On one face of the target, a leucine sits out in the open on a helix, greasy enough to want company yet ringed by charged neighbours. The target is a DinB family protein from a Chloroflexota bacterium, and the binder is a 76-residue minibinder that lays its first two helices across that face.

Target sequence: MADDVDLSRLADRLRAAVADLHDLLPVVEAGAPWPVSERFGTEPEASWGPPETLAHVAEMLPFWIGEMERVLAGAVEPVPFGRVASDALRIGLIERDRTLPPRELFGRIQVAADRLAGRIGELDGGQASRRGSHPRLGELTVAAIVERFAAAHLEEHVVQLRQALRTPD

Starting design: MRKRFTEEELAIIQEYVDDYRYLVKRARKKLSGEDKEKMLAYLEERFRYQLRFLLSEFLKNDADDDEIEEIIDELL

The two are predicted to dock like this:
Amino acid sequence: MADDVDLSRLADRLRAAVADLHDLLPVVEAGAPWPVSERFGTEPEASWGPPETLAHVAEMLPFWIGEMERVLAGAVEPVPFGRVASDALRIGLIERDRTLPPRELFGRIQVAADRLAGRIGELDGGQASRRGSHPRLGELTVAAIVERFAAAHLEEHVVQLRQALRTPD
Amino acid sequence: MRKRFTEEELAIIQEYVDDYRYLVKRARKKLSGEDKEKMLAYLEERFRYQLRFLLSEFLKNDADDDEIEEIIDELL
């Protein structure tokens, strides 16, 4: 099931995804102010525009740092971790921060991503193999948690933001 | 506390504290009774864990676990 994930490759993916996101900053700023979602809280994440997408990326990275550390520190595996989409921390912070200037959100994202990438670089194979229990997905290793919920998810949001910024054909 | 952390580190700490305080205010506004108390406990547990990791990262070997918990008590 879980592929062995090269930790240095994972950190590199995070850094590359943040760099890709930063390449979009001038376009995001040029188009500000962006409309906020009129139906926030009732629509799927995939339908969000730039304000909600950026606010979500900014809140999720510190969250996943904490969940990784929870699994690393837990006494008995698998260690319960994660959240559901309706989690009040997730929704509350996105709702507050989707009106912040994009440059401020990009700054928060960069800081959190640097912290996560640096921490990943410190992990050994035993730590990377520790297991957490997600309420929906079941058991995952720390490496799989970081890959799925941070690296891959950030890459997905870079794609989502690019699509939101393109002129329709 | 400012002598122990750089300006950049203090800014990051303050962001966590501001997030926590906002979410507590939001929970008190939206919830009552047992639902409120459960949410407040969730927020404190979540943010205490986040700050524990953050302060351990900034202070490394310069503080033990008890000192870190004391700092968090002052922040939250």

The leucine is the target's L89. In the starting design, the binder's L23 (helix 1) and F47 (helix 2) both rested against it. Around it lay charged target residues: E67 and R70 to one side, E95 and R96 to another, and R108 and R115 on a further helix. The binder answered many of them with opposite charges, such as D19 to R96 and E57 to R115.

No experiment stands behind what follows: the structures were modelled, and each outcome is a computed judgement of the interface, not an assay result. Each mutant was compared with the working design, meaning the best design up to that point.

### Mutant 1: D19E/Y42H/E45A/E57Q

Should these four substitutions be made together, recognition of the target was predicted to deteriorate severely, so the working design stayed as it was. In that design, D19 on helix 1 formed a salt bridge with the target's R96 and packed against L93. On helix 2, Y42 hydrogen-bonded to D87, E45 paired with R70, and E57 paired with R115. The mutant gave no reliable modelled pose, so its new contacts cannot be read. E45A and E57Q both removed a negative charge facing an arginine, which may have contributed, but the four were never separated.

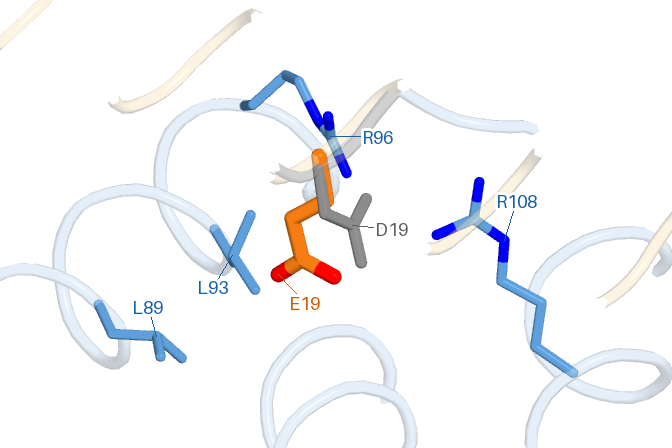
D19E with the variant laid onto the earlier design's pose, near the target's L89, L93, R96 and R108; old side chain gray, new one orange, target residues blue. Only one of the repeated predictions is pictured each time, with dashes for its possible hydrogen bonds; some don't hold up in repeat predictions, and the text doesn't count them.

### Mutant 2: I12V/D19N/F47A/F53Y

There was reason to expect that this combination made binding to the target weaker, and it was set aside. V12 still packed on the target's V111. N19 kept L93 but exchanged the salt bridge with R96 for a hydrogen bond. A47 lost F47's contact with L89. Y53 gave up E69 but gained hydrogen bonds to the backbone of R115 and R119. Elsewhere, Y16 lost its hydrogen bond to R115 and R26 its salt bridge with E95. The loss of charge pairing and aromatic bulk probably outweighed the gains, though no single substitution can be blamed.

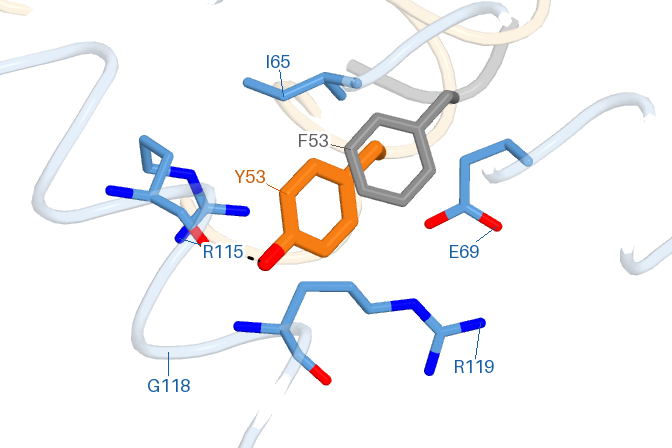
F53Y, with the target's I65, E69, R115, G118 and R119.

### Mutant 3: D64T

D64T likely made the binder neither tighter nor looser than the working design, which was kept. Residue 64 lies in the loop after helix 2, and neither the aspartate nor the threonine had a steady contact with the target. With nothing to gain or lose there, an unchanged prediction is unsurprising.

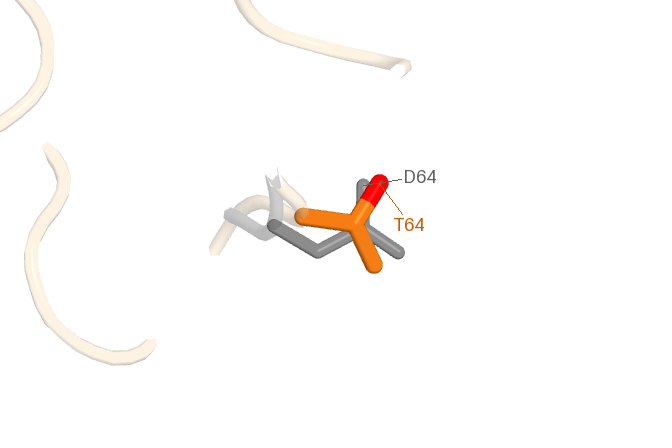
D64T, where no target residue is close enough to be drawn.

### Mutant 4: L23Y

The L23Y variant was evaluated, and the predicted verdict was strongly detrimental; the working design stood. L23, on helix 1, packed on the target's L89, G92 and L93. With tyrosine there, no trustworthy pose emerged, so the new contacts are unknown. A likely reason is size and polarity: tyrosine is bulkier than leucine and carries a hydroxyl into a greasy spot.

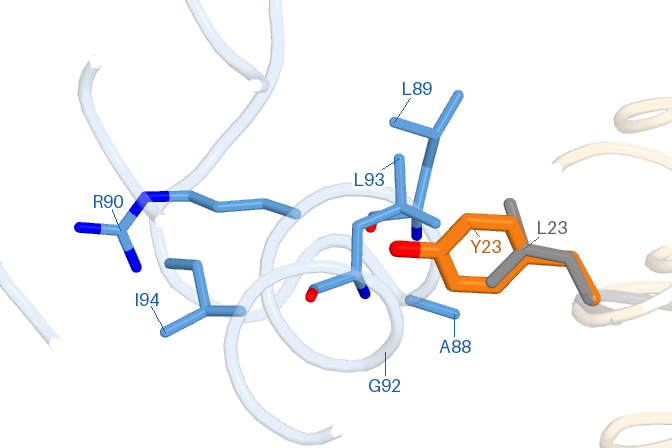
L23Y with the variant laid onto the earlier design's pose, near the target's A88, L89, R90, G92, L93 and I94.

### Mutant 5: D62G

The D62G mutant was classed, by prediction, as affinity-enhancing, and it became the new working design. Residue 62 sits in the same loop as D64 and touched nothing on the target before or after. The modelled gains lay elsewhere: Y42 and L43 now packed on L89, and R46 packed on E67. Glycine is more flexible than aspartate, so the loop may have let helix 2 settle better, but the contacts do not show this directly.

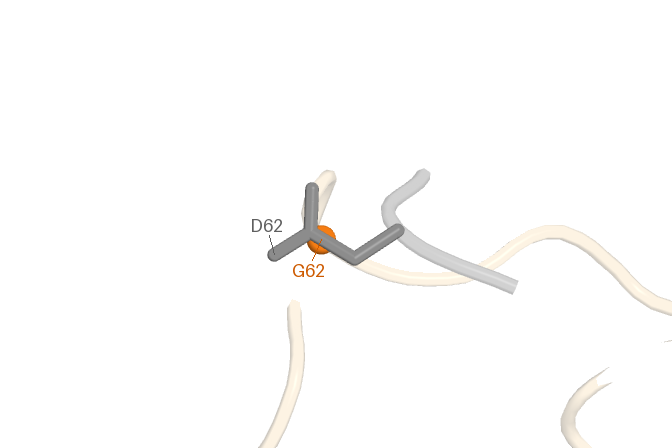
D62G, where no target residue is close enough to be drawn.

### Mutant 6: I12V

Relative to the working design, predicted binding persisted unchanged with I12V, and the substitution was not carried forward. I12, on helix 1, had packed on the target's V111; the shorter V12 had only a marginal contact, with R115. The salt bridge between E57 and R115 also disappeared from the model. Why these losses cost nothing is not clear from the contacts.

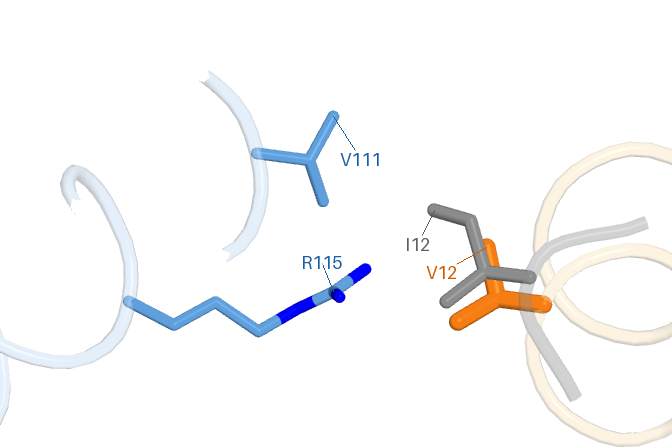
I12V, with the target's V111 and R115.

### Mutant 7: R46I

Should R46I be made, recognition of the target was predicted to deteriorate, and the working design was retained. R46, on helix 2, packed on E67, R70 and L89 and formed a salt bridge with E67, despite lying close to the like-charged R70. I46 packed on F63 and L89 instead, and Y49 lost its contact with A73. Isoleucine suited the greasy neighbours but could not pair with E67, which probably explains the drop.

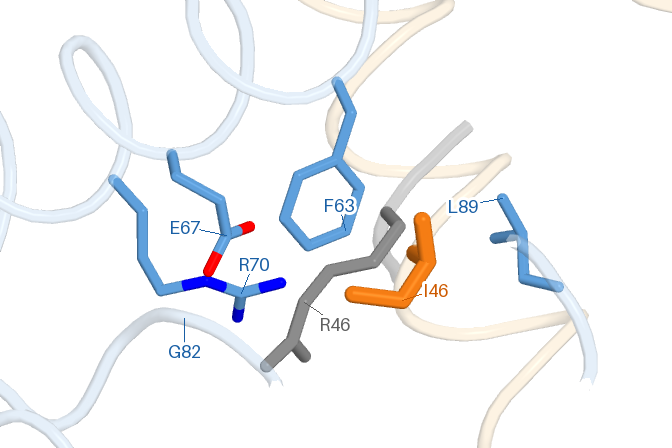
R46I, with the target's F63, E67, R70, G82 and L89.

### Mutant 8: L43I

There was reason to expect that L43I made binding neither stronger nor weaker, so the working design did not change. Residue 43, on helix 2, packed on L89 as leucine and did so again as isoleucine, a side chain of the same size and greasiness. F47 lost its own contact with L89 in this model, apparently without penalty.

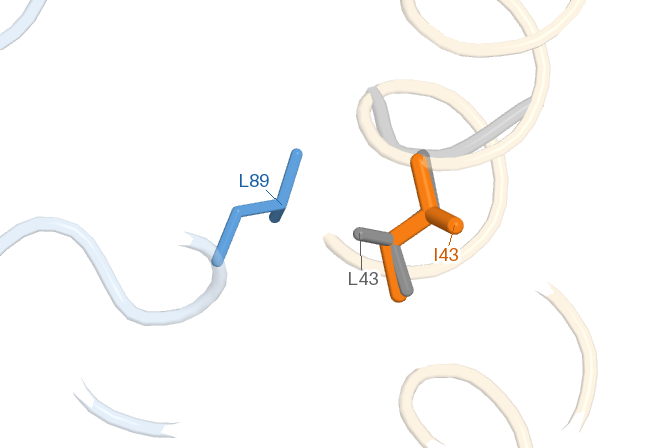
L43I, with the target's L89.

### Mutant 9: L23V

L23V likely left the binder neither tighter nor looser, and it was not adopted. L23 had packed on L89, G92 and L93; the smaller V23 kept only L93. Valine is still greasy and, unlike the tyrosine tried here earlier, adds no bulk, which may be why the position tolerated it.

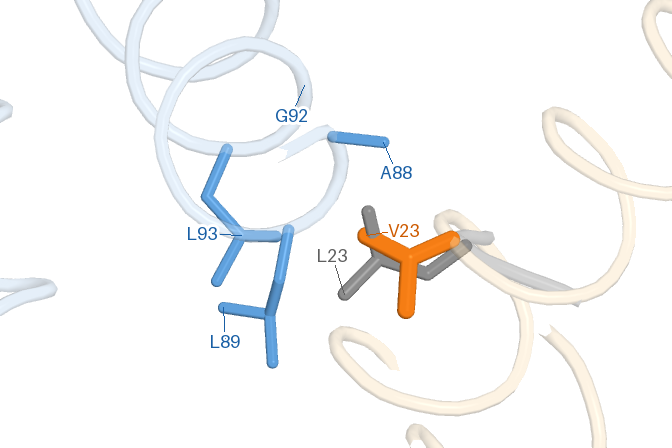
L23V, with the target's A88, L89, G92 and L93.

### Mutant 10: F47H

With F47H evaluated, the predicted verdict was strongly detrimental, and the working design remained. F47, on helix 2, packed on L89, while H47 made only a glancing contact. Q50 gained a hydrogen bond to the backbone of P62, and Y49 lost A73. The weakened contact is not a full explanation, since L43I lost the F47 contact at no predicted cost. Histidine's greater polarity beside a leucine may matter more.

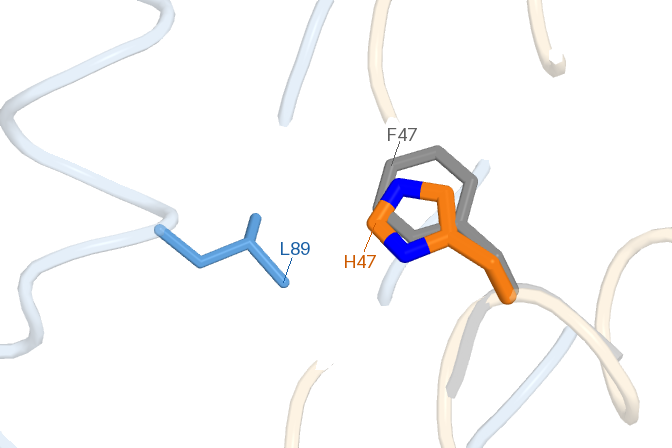
F47H, with the target's L89.

### Mutant 11: R21N/L43I/Y49E/D66E

This fourfold mutant was classified, again by prediction, as affinity-enhancing, and all four substitutions entered the working design. N21 (helix 1) and E66 (helix 3) touched nothing on the target, as before, and I43 still packed on L89. The visible change was on helix 2: Y49 had packed on E69, R70 and A73, whereas E49 formed a salt bridge with R70, though close to the like-charged E67. E45 lost its own salt bridge with R70. Elsewhere, K60 gained a salt bridge with E122, and the backbone of D18 a hydrogen bond to R96. An acid facing R70 is sensible chemistry, but the gain belongs to the group; only L43I had been tried alone, with no effect.

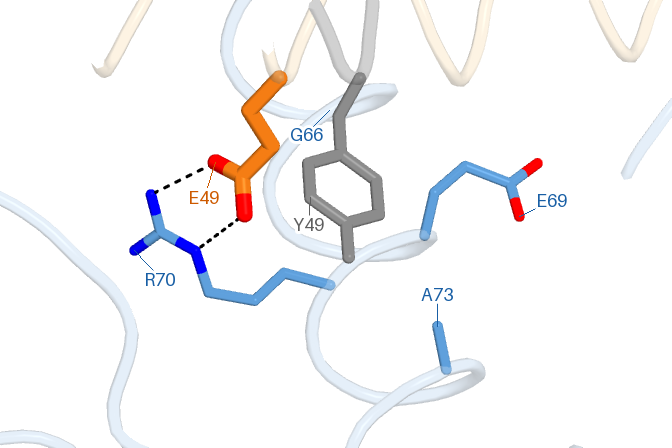
Y49E, with the target's G66, E69, R70 and A73.

### Mutant 12: E9Q/Y22F/R46K/L76I

Relative to the new working design, predicted binding held steady with these four substitutions, and none was kept. Q9 and I76 made no steady contact, like the residues they replaced. F22 packed on G92 and R96 just as Y22 had. K46 paired with E67 and still packed on L89, but lost F63. Lysine keeps arginine's positive charge, which may be why this exchange was tolerated where isoleucine was not.

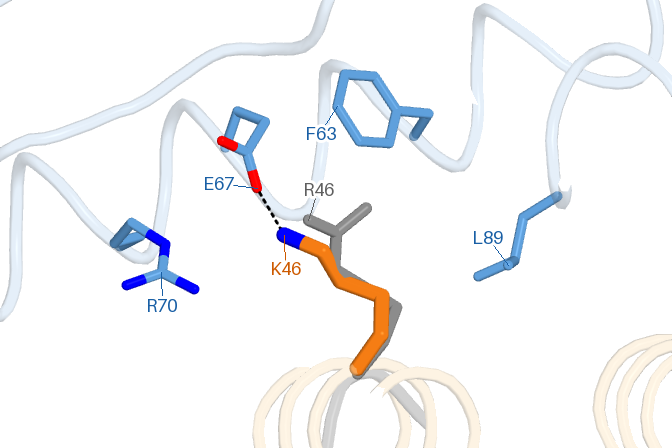
R46K, with the target's F63, E67, R70 and L89.

### Mutant 13: E8W

Should E8W be made, recognition of the target was predicted to continue unaltered, and the working design stayed put. E8, near the start of helix 1, only grazed V111; W8 packed on it properly. The larger aromatic surface found a greasy partner, yet the prediction did not move, and the contacts do not say why.

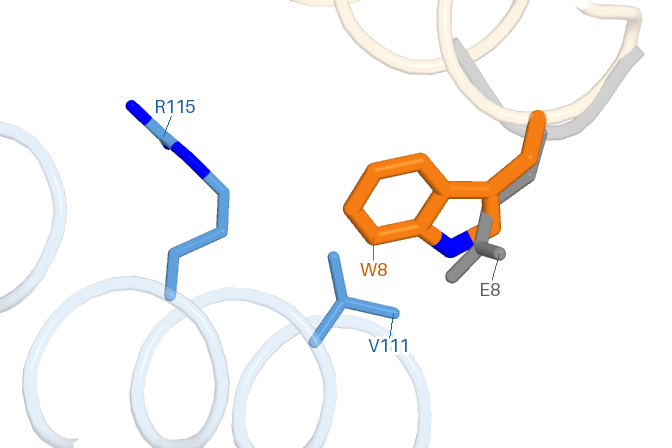
E8W, with the target's V111 and R115.

### Mutant 14: Y22F/L23F/I43F/K60E

There was reason to expect that these four substitutions together made binding weaker, and they were dropped. F22 kept R96 but lost G92. F23 and F43 held the contacts of the residues they replaced, and F47 regained L89. E60, in the loop after helix 2, lost K60's salt bridge with E122. Replacing a positive charge with a negative one opposite an acid is a plausible cause, but the extra aromatic bulk cannot be excluded.

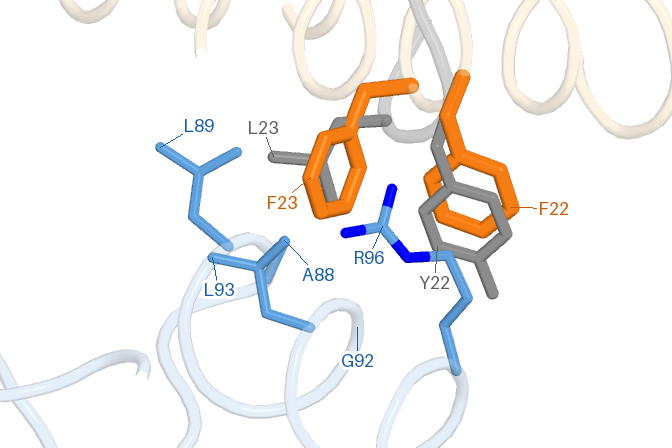
L23F and Y22F, with the target's A88, L89, G92, L93 and R96.

### Mutant 15: L54Y

L54Y likely made the binder a much looser one than the working design, by prediction, and was rejected. L54, on helix 2, barely met R115; Y54 packed on it. In exchange, Y16 lost its hydrogen bond to R115, and the backbone of D18 its bond to R96. The bulkier tyrosine may have disturbed an arginine that was already well partnered.

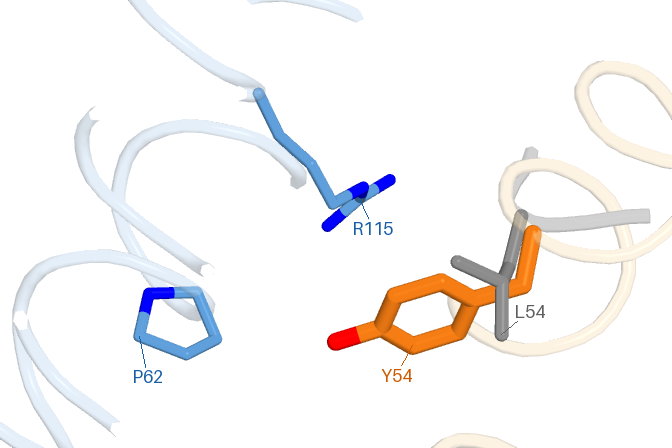
L54Y, with the target's P62 and R115.

### Mutant 16: Y16F/D19F/R46L/E49H

Evaluated together, these four drew a strongly detrimental predicted verdict, and the working design was unchanged. Y16 had hydrogen-bonded to R115, D19 had paired with R96, R46 had packed on F63 and L89, and E49 had paired with R70. The mutant had no dependable pose, so the replacements cannot be traced. Together they removed much of the polar and charged character facing the target's arginines, a likely reason, though not one that can be assigned to any one position.

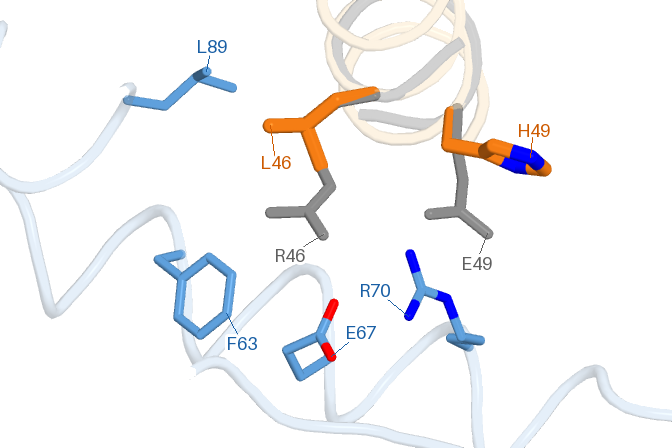
R46L and E49H with the variant laid onto the earlier design's pose, near the target's F63, E67, R70 and L89.

### The final design

The best design overall was the eleventh mutant, which carried D62G together with R21N, L43I, Y49E and D66E. It was predicted to bind far better than the starting design, with a confidently modelled interface.

Final design: MRKRFTEEELAIIQEYVDDYNYLVKRARKKLSGEDKEKMLAYIEERFREQLRFLLSEFLKNGADDEEIEEIIDELL

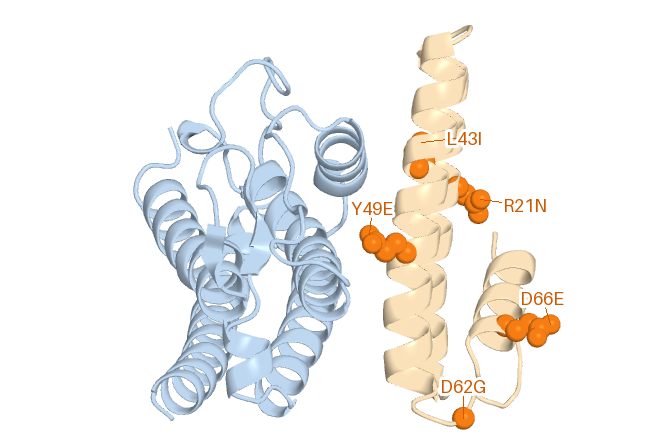
The whole final complex, with the target pale blue, the binder pale orange, and the side chains that differ from the start as orange spheres.

### What this target wants from a binder

The predictions favor a greasy centre on L89, edged with matched charges. At position 23, a leucine or valine served, while tyrosine was strongly disfavored and phenylalanine appeared only in a losing group. Position 43 accepted leucine or isoleucine. Position 47 favored phenylalanine: histidine alone was costly, and alanine belonged to a weaker group. Position 54 is best left as leucine, not tyrosine.

Around that centre, position 46 favored a positive charge near E67. Isoleucine alone weakened the prediction, lysine was tolerated in a group, and leucine sat in a failing one. An acid at 49 can pair with R70 and arrived with a gain, but its own share is unknown. Acids at 19 and 57, facing R96 and R115, and a lysine at 60, facing E122, look worth keeping; every replacement tried there came in a losing group, so that advice is tentative.

Two broader lessons remain. A new contact is not automatically a gain, as E8W and L54Y showed, and a residue that touches nothing can still matter, as D62G did. The predictions favor avoiding bulky or polar intrusions beside L89 and uncompensated charge changes at the rim.